A minibinder for a DUF2218 domain-containing protein from Sedimenticola thiotaurini

Target sequence: MMTVTHIATGTGDIYLKKLCHYFARQVPATYSGTKARIEFPFAPCYIDIDQRQMKISIETDNQDALTEAENRLTEQLARLTQQDASTIRWVRSEPL

Starting binder sequence: NMLEELYSSLKSAAKFINRQIIIADSLIKESGGDEKFKEIMNELFDIEQTLIDLMEIVKEEIAQ

Predicted structure:
Amino acid sequence: MMTVTHIATGTGDIYLKKLCHYFARQVPATYSGTKARIEFPFAPCYIDIDQRQMKISIETDNQDALTEAENRLTEQLARLTQQDASTIRWVRSEPL
Amino acid sequence: NMLEELYSSLKSAAKFINRQIIIADSLIKESGGDEKFKEIMNELFDIEQTLIDLMEIVKEEIAQ
């Protein structure tokens, strides 16, 4: 199962660094240029940014862990973007 | 009331810190990755998080 969210932002470079700094207290988190990886114990989380959006994706077969990761990321994204958590939508799919 | 004023002041402080984070990031780029500016930016991230945590505590008190 794969889950993806897209956050419309022109400041994705700063948000990527903030997310990495926050999670680095608990798990390995690295970034380079426009990409980041947060190594959750159950699966890696990938962040990709461009000038208009930040994409965050996770793929795992552990659906409970996937839900927990979505909830934790949604909480931090809402805090970073100063938006209601309800504006952050995750789309689940089977990977091809 | 005073709780709402406190909340608003914490929010303004968090916005100010975010502007300082942007400046620190520019200084990192201009200096070619100077570790001192990276340390400053990381401390500013922690300060911003603390301000947001305090805002949440105050918001819970307002809601009672």

The site on this DUF2218 protein was largely helical and rich in positive charge. It presented Lys17, Lys18, Arg25 and Arg79, together with Asp13, Ile14, His21, Tyr22, Gln76, Leu80 and the loop residue Gln82. The 64-residue binder faced it with two helices. Every replacement was made in the binder, and each design was built on the running best and compared with it. All structures and binding outcomes were computed rather than measured.

The first design, Glu56Asp, shortened a second-helix side chain that formed a salt bridge with target Arg79. It was predicted to be harmless but no improvement, and the starting design remained the running best. Aspartate kept the bridge, suggesting that either acid could reach the arginine.

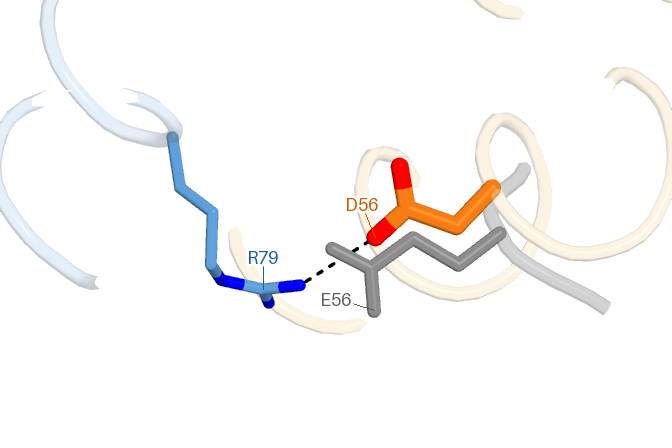
Glu56Asp beside target Arg79, with the old side chain in gray, the new one in orange and the target in blue. The close-ups each come from a single predicted structure, whose polar contacts are dashed; only those that persist from model to model count as bonds in the text.

Met41Gln replaced a second-helix methionine that grazed target Lys17. The result was a predicted gain, and this became the running best. Gln41 only brushed target Ile14 and Lys17, while binder Asp46 gained packing against target His21. A polar amide may have suited the neighboring lysine better.

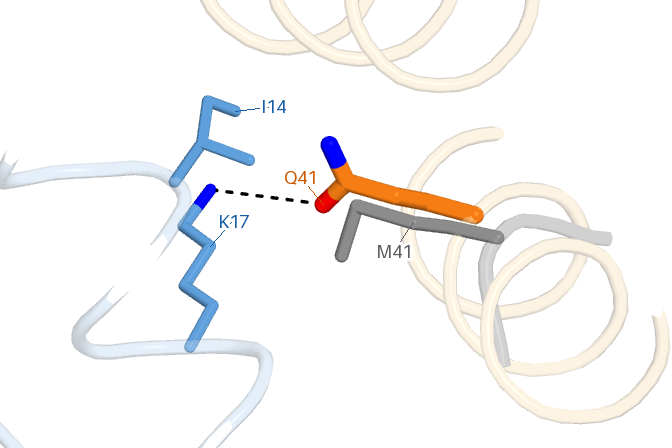
Met41Gln near target Ile14 and Lys17.

In Asn18Pro/Gln49Trp, the old first-helix asparagine had hydrogen-bonded to target Lys18, and the second-helix glutamine had lightly touched target Tyr22 and Arg79. The pair was expected to hurt badly, and no reliable bound structure emerged. Proline could have distorted the helix, or tryptophan could have crowded the interface.

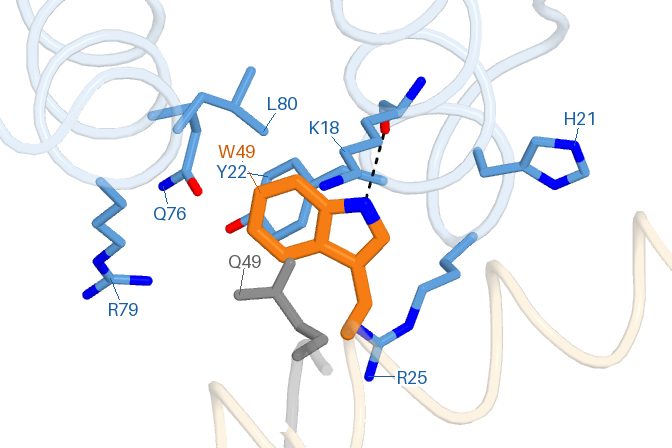
Gln49Trp among target Tyr22, Arg25, Gln76 and Arg79.

Phe45Met/Ile52Leu altered two hydrophobic residues of the second helix. Phe45 had rested against target Lys17, Lys18 and His21, and Ile52 against target Arg79. A large predicted gain made this the running best. Both new residues kept the old partners, but their neighbors adjusted: binder Ile22 took over from Ile21 against target Ile14, Glu48 packed against target Lys18, and Gln49 hydrogen-bonded to target Gln76. Flexible methionine and differently branched leucine may have let the helices settle more snugly, though neither could be credited alone.

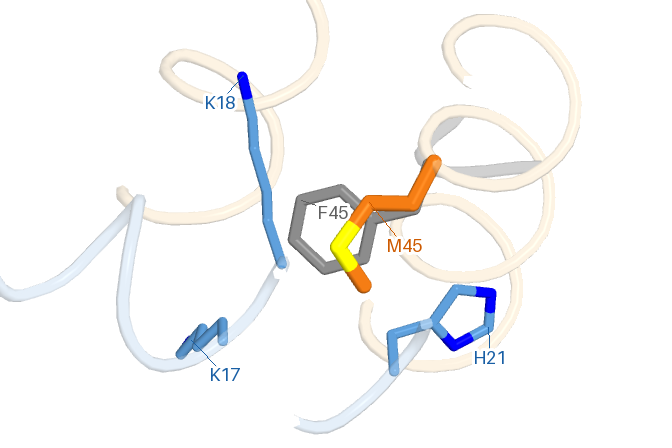
Phe45Met against target Lys17, Lys18 and His21.

Next came Gln49Ile/Asp53Glu. Gln49 had lain against target Tyr22 and hydrogen-bonded to Gln76 and Arg79, while Asp53, one turn along, had formed a salt bridge with that arginine. The design was predicted to be harmful. Ile49 kept only the tyrosine contact, Glu53 merely skimmed target Arg25 and Arg79, and binder Asp46 lost its bridge to Arg25. The thinner polar network probably accounted for the loss.

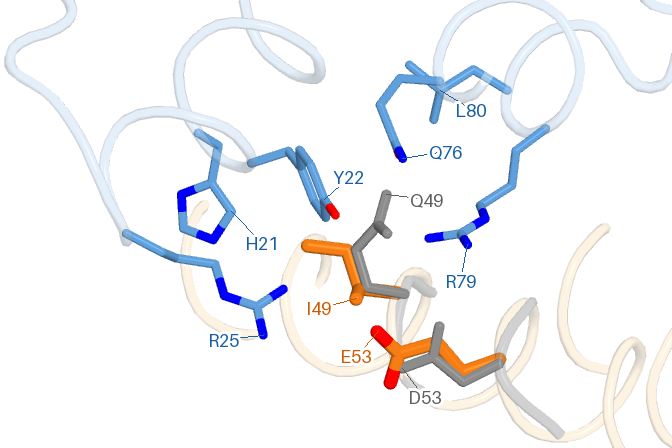
Gln49Ile/Asp53Glu with target Tyr22, Arg25, Gln76 and Arg79.

Asn42Ser/Met45Ser/Asp46Thr changed the second-helix residues around target His21. Asn42 had made a backbone hydrogen bond with it, Met45 had covered it and the two lysines, and Asp46 had hydrogen-bonded to it while pairing with target Arg25. The predicted loss was large, and the binder could not be placed with confidence. The smaller side chains probably left this patch poorly covered.

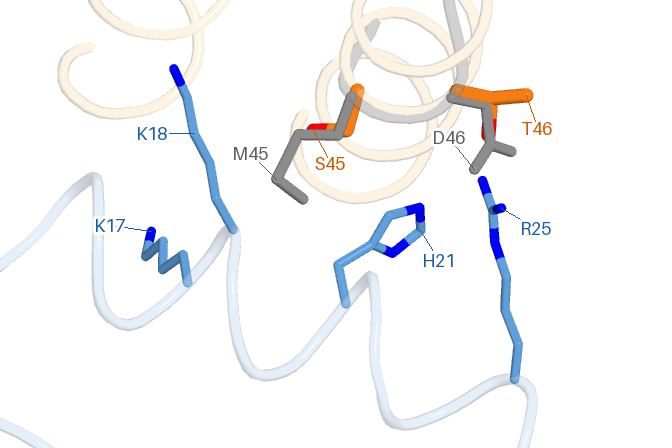
Met45Ser/Asp46Thr overlaid on the earlier pose, with target Lys17, Lys18, His21 and Arg25.

Ile21Val/Ile22Leu/Gln49Leu involved both helices. The isoleucines had touched target Lys18 and Ile14, respectively, and Gln49 had engaged target Tyr22, Gln76 and Arg79. These replacements were expected to hurt considerably. Val21 scarcely reached the target, Leu22 stayed against Ile14, and Leu49 retained only Tyr22. Looser packing and missing hydrogen bonds were both plausible causes.

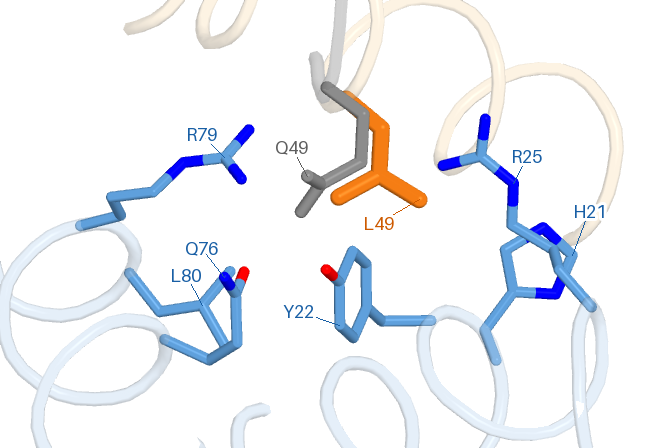
Gln49Leu with target Tyr22, Gln76 and Arg79.

Met45Lys/Asp46Glu replaced the methionine lying across target Lys17, Lys18 and His21, and lengthened the acid that engaged His21 and Arg25. It was predicted to be very harmful. The bound arrangement was uncertain, but a new positive charge facing two target lysines was a likely liability.

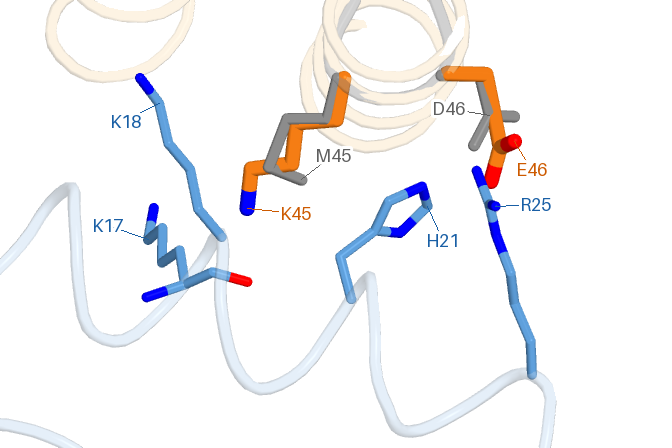
Met45Lys/Asp46Glu overlaid on the earlier pose, with target Lys17, Lys18, His21 and Arg25.

Gln41Phe/Leu52Arg/Glu56Leu removed a glutamine that by then hydrogen-bonded to target Lys17, along with a packing partner and a salt-bridge partner of target Arg79. A large predicted loss followed. Phe41 touched Lys17 without the hydrogen bond, Arg52 brought a like charge against Arg79, and Leu56 made no lasting contact. Binder Ile22, Asn42 and Glu48 also lost interactions. Exchanging attraction for repulsion at the arginine probably contributed.

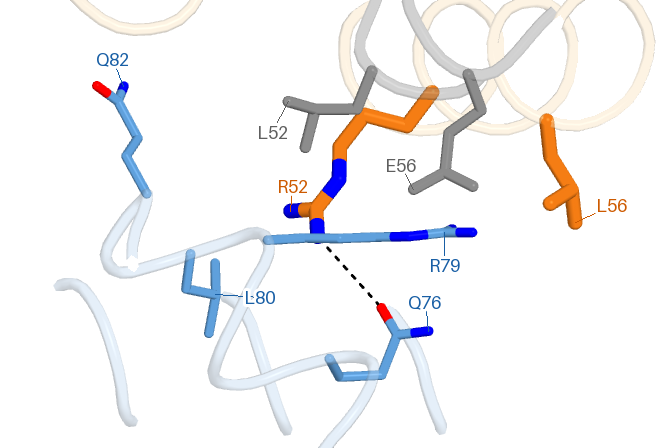
Leu52Arg/Glu56Leu near target Gln76, Arg79, Leu80 and Gln82.

Asp25Trp/Gln49Leu changed a first-helix aspartate that paired with target Lys17, touched Ile14 and lay near the like-charged Asp13, as well as the glutamine bonded to target Gln76 and Arg79. The design was expected to hurt greatly and gave no dependable complex. Any relief of repulsion was apparently outweighed by lost polar bonds or added bulk.

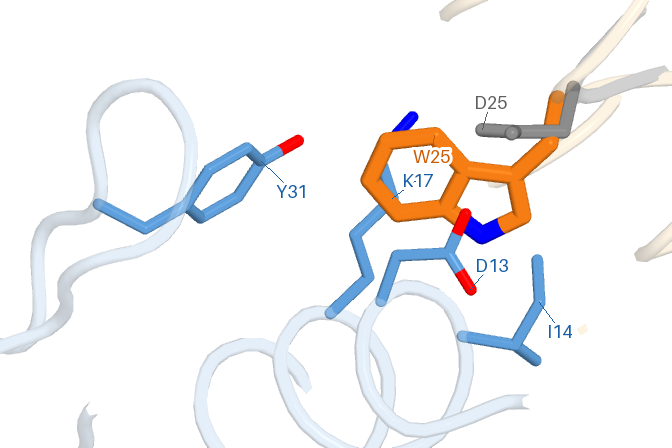
Asp25Trp overlaid on the earlier pose, with target Asp13, Ile14, Lys17 and Tyr31.

Asn42Phe put an aromatic ring where asparagine had both packed against target His21 and made a backbone hydrogen bond with it. This brought a predicted loss. Phenylalanine kept the packing but not the bond, perhaps because its bulk shifted the local geometry.

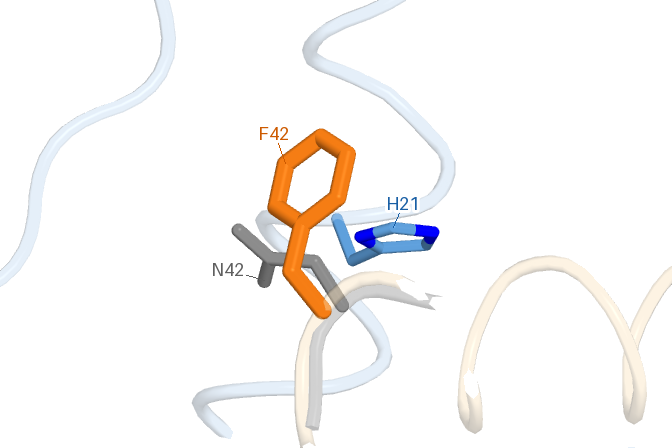
Asn42Phe beside target His21.

In Asn42Lys/Glu48Lys/Gln49Lys, lysines replaced a partner of target His21, the acid bridging to target Lys18, and the amide bonded to target Gln76 and Arg79. The combination was predicted to be strongly harmful, with no trustworthy binding geometry. Repulsion from an already basic surface was the simplest explanation.

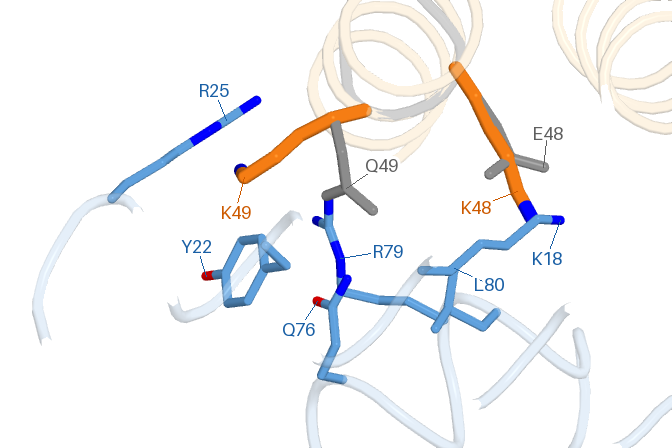
Glu48Lys/Gln49Lys overlaid on the earlier pose, with target Lys18, Tyr22, Gln76 and Arg79.

Asn42Thr/Asp46Tyr exchanged both hydrogen-bonding partners of target His21, of which Asp46 had also paired with target Arg25. The outcome was a large predicted loss. Both new residues lay against the histidine without those polar bonds, and binder Gln49 lost its hydrogen bonds to target Gln76 and Arg79. Packing alone seemed a poor substitute.

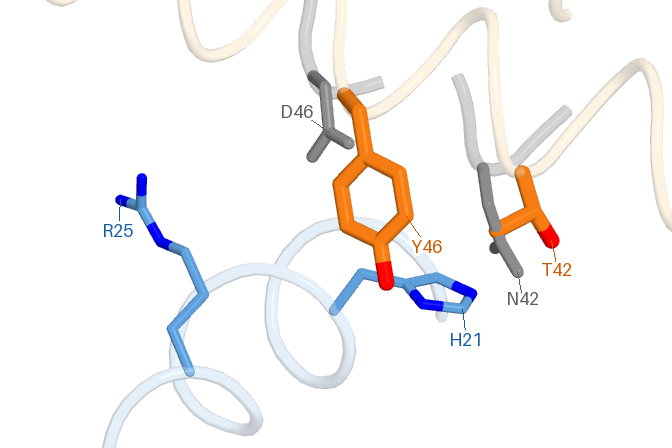
Asn42Thr/Asp46Tyr with target His21 and Arg25.

Asn18Leu swapped the amide hydrogen-bonded to target Lys18 for a hydrocarbon of similar size. It was expected to hurt severely, and the binder's position became uncertain. Because this replacement stood alone, it pointed to the asparagine, probably through its hydrogen bond, as an anchor.

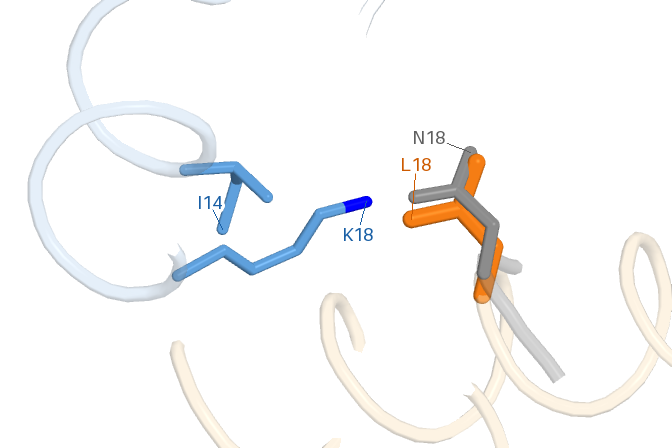
Asn18Leu near target Ile14 and Lys18.

Ala63Ser changed a residue near the binder's C-terminus that had no persistent target contact. The prediction was essentially unchanged, and the replacement was not kept. Serine likewise stayed clear of the interface.

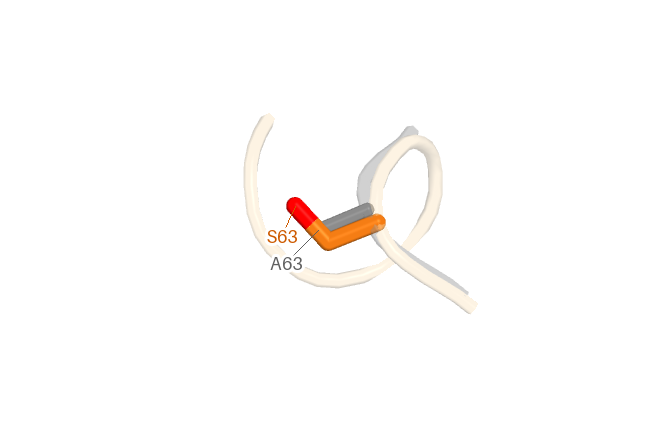
Ala63Ser, with no target residue close enough to be drawn.

Ser26Tyr/Asp53Glu/Glu56Asp combined a change at a noncontacting first-helix serine with changes to both acids bridging to target Arg79. It was predicted to be helpful and became the running best. Tyr26 found no regular partner, Glu53 lay against Arg79, Asp56 kept its bridge, and binder Leu52 now also reached target Leu80. However, the bridge from binder Asp46 to Arg25 and the hydrogen bond from Gln49 to Arg79 disappeared. Added packing may have compensated, but the contacts did not clearly explain the gain.

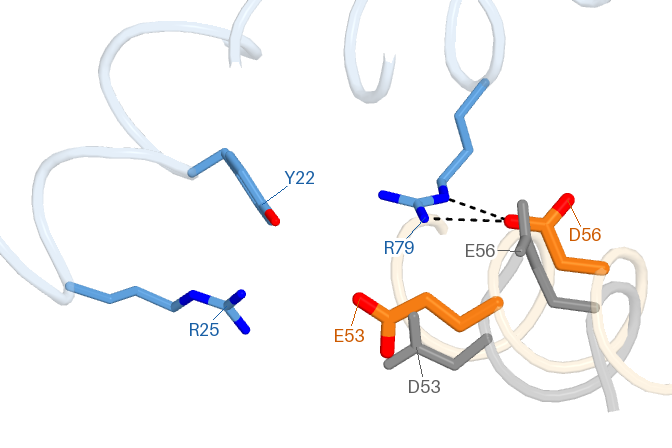
Asp53Glu/Glu56Asp with target Tyr22, Arg25 and Arg79.

Met45Phe/Leu52Ile restored two starting residues. Met45 had touched target Lys17, Lys18 and His21, and Leu52 had touched target Arg79 and Leu80. The reversal produced a large predicted loss. Phe45 kept the same partners, but Ile52 missed Leu80. Binder Asn42 lost its backbone bond to His21, Asp46 its packing there, and Gln49 its bond to target Gln76. This again suggested that the shapes of this pair governed how well the surrounding residues fitted.

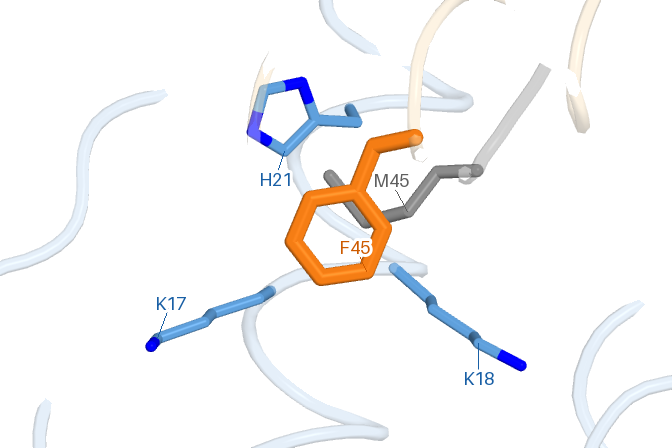
Met45Phe against target Lys17, Lys18 and His21.

The best design overall carried Ser26Tyr/Met41Gln/Phe45Met/Ile52Leu/Asp53Glu/Glu56Asp. It had a confidently modelled interface and a large predicted gain over the start.

Final binder sequence: NMLEELYSSLKSAAKFINRQIIIADYLIKESGGDEKFKEIQNELMDIEQTLLELMDIVKEEIAQ

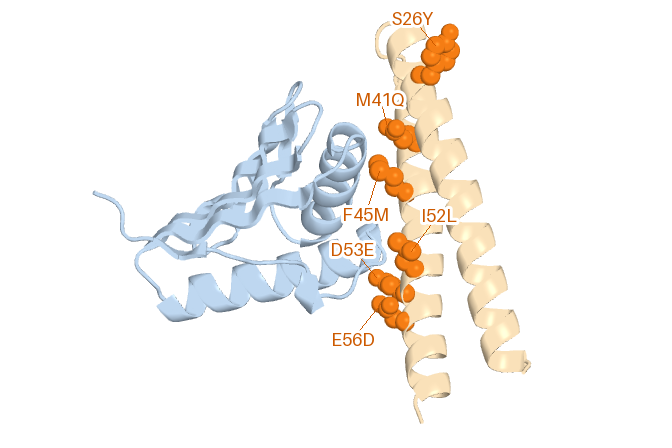
The whole final complex, with the target in pale blue, the binder in pale orange and side chains that differ from the start as orange spheres.

The predictions favored a binder with well-fitted aliphatic side chains surrounded by amides and acids. The clearest preference was for Met45 and Leu52 as a pair, the former across target Lys17, Lys18 and His21, the latter against Arg79 and Leu80. Binder Ile21 and Ile22 added packing from the first helix. Amides were favored at binder positions 18, 41, 42 and 49, facing target Lys18, Lys17, His21 and Gln76, respectively. Acids at 25, 46, 48, 53 and 56 complemented the basic surface, with either length tolerated at 56, although the evidence for the other acids and for Gln49 came from combined replacements. The predictions disfavored designs that added positive charge to the interface, shrank the side chains around target His21, or traded hydrogen-bonding groups for hydrophobic ones.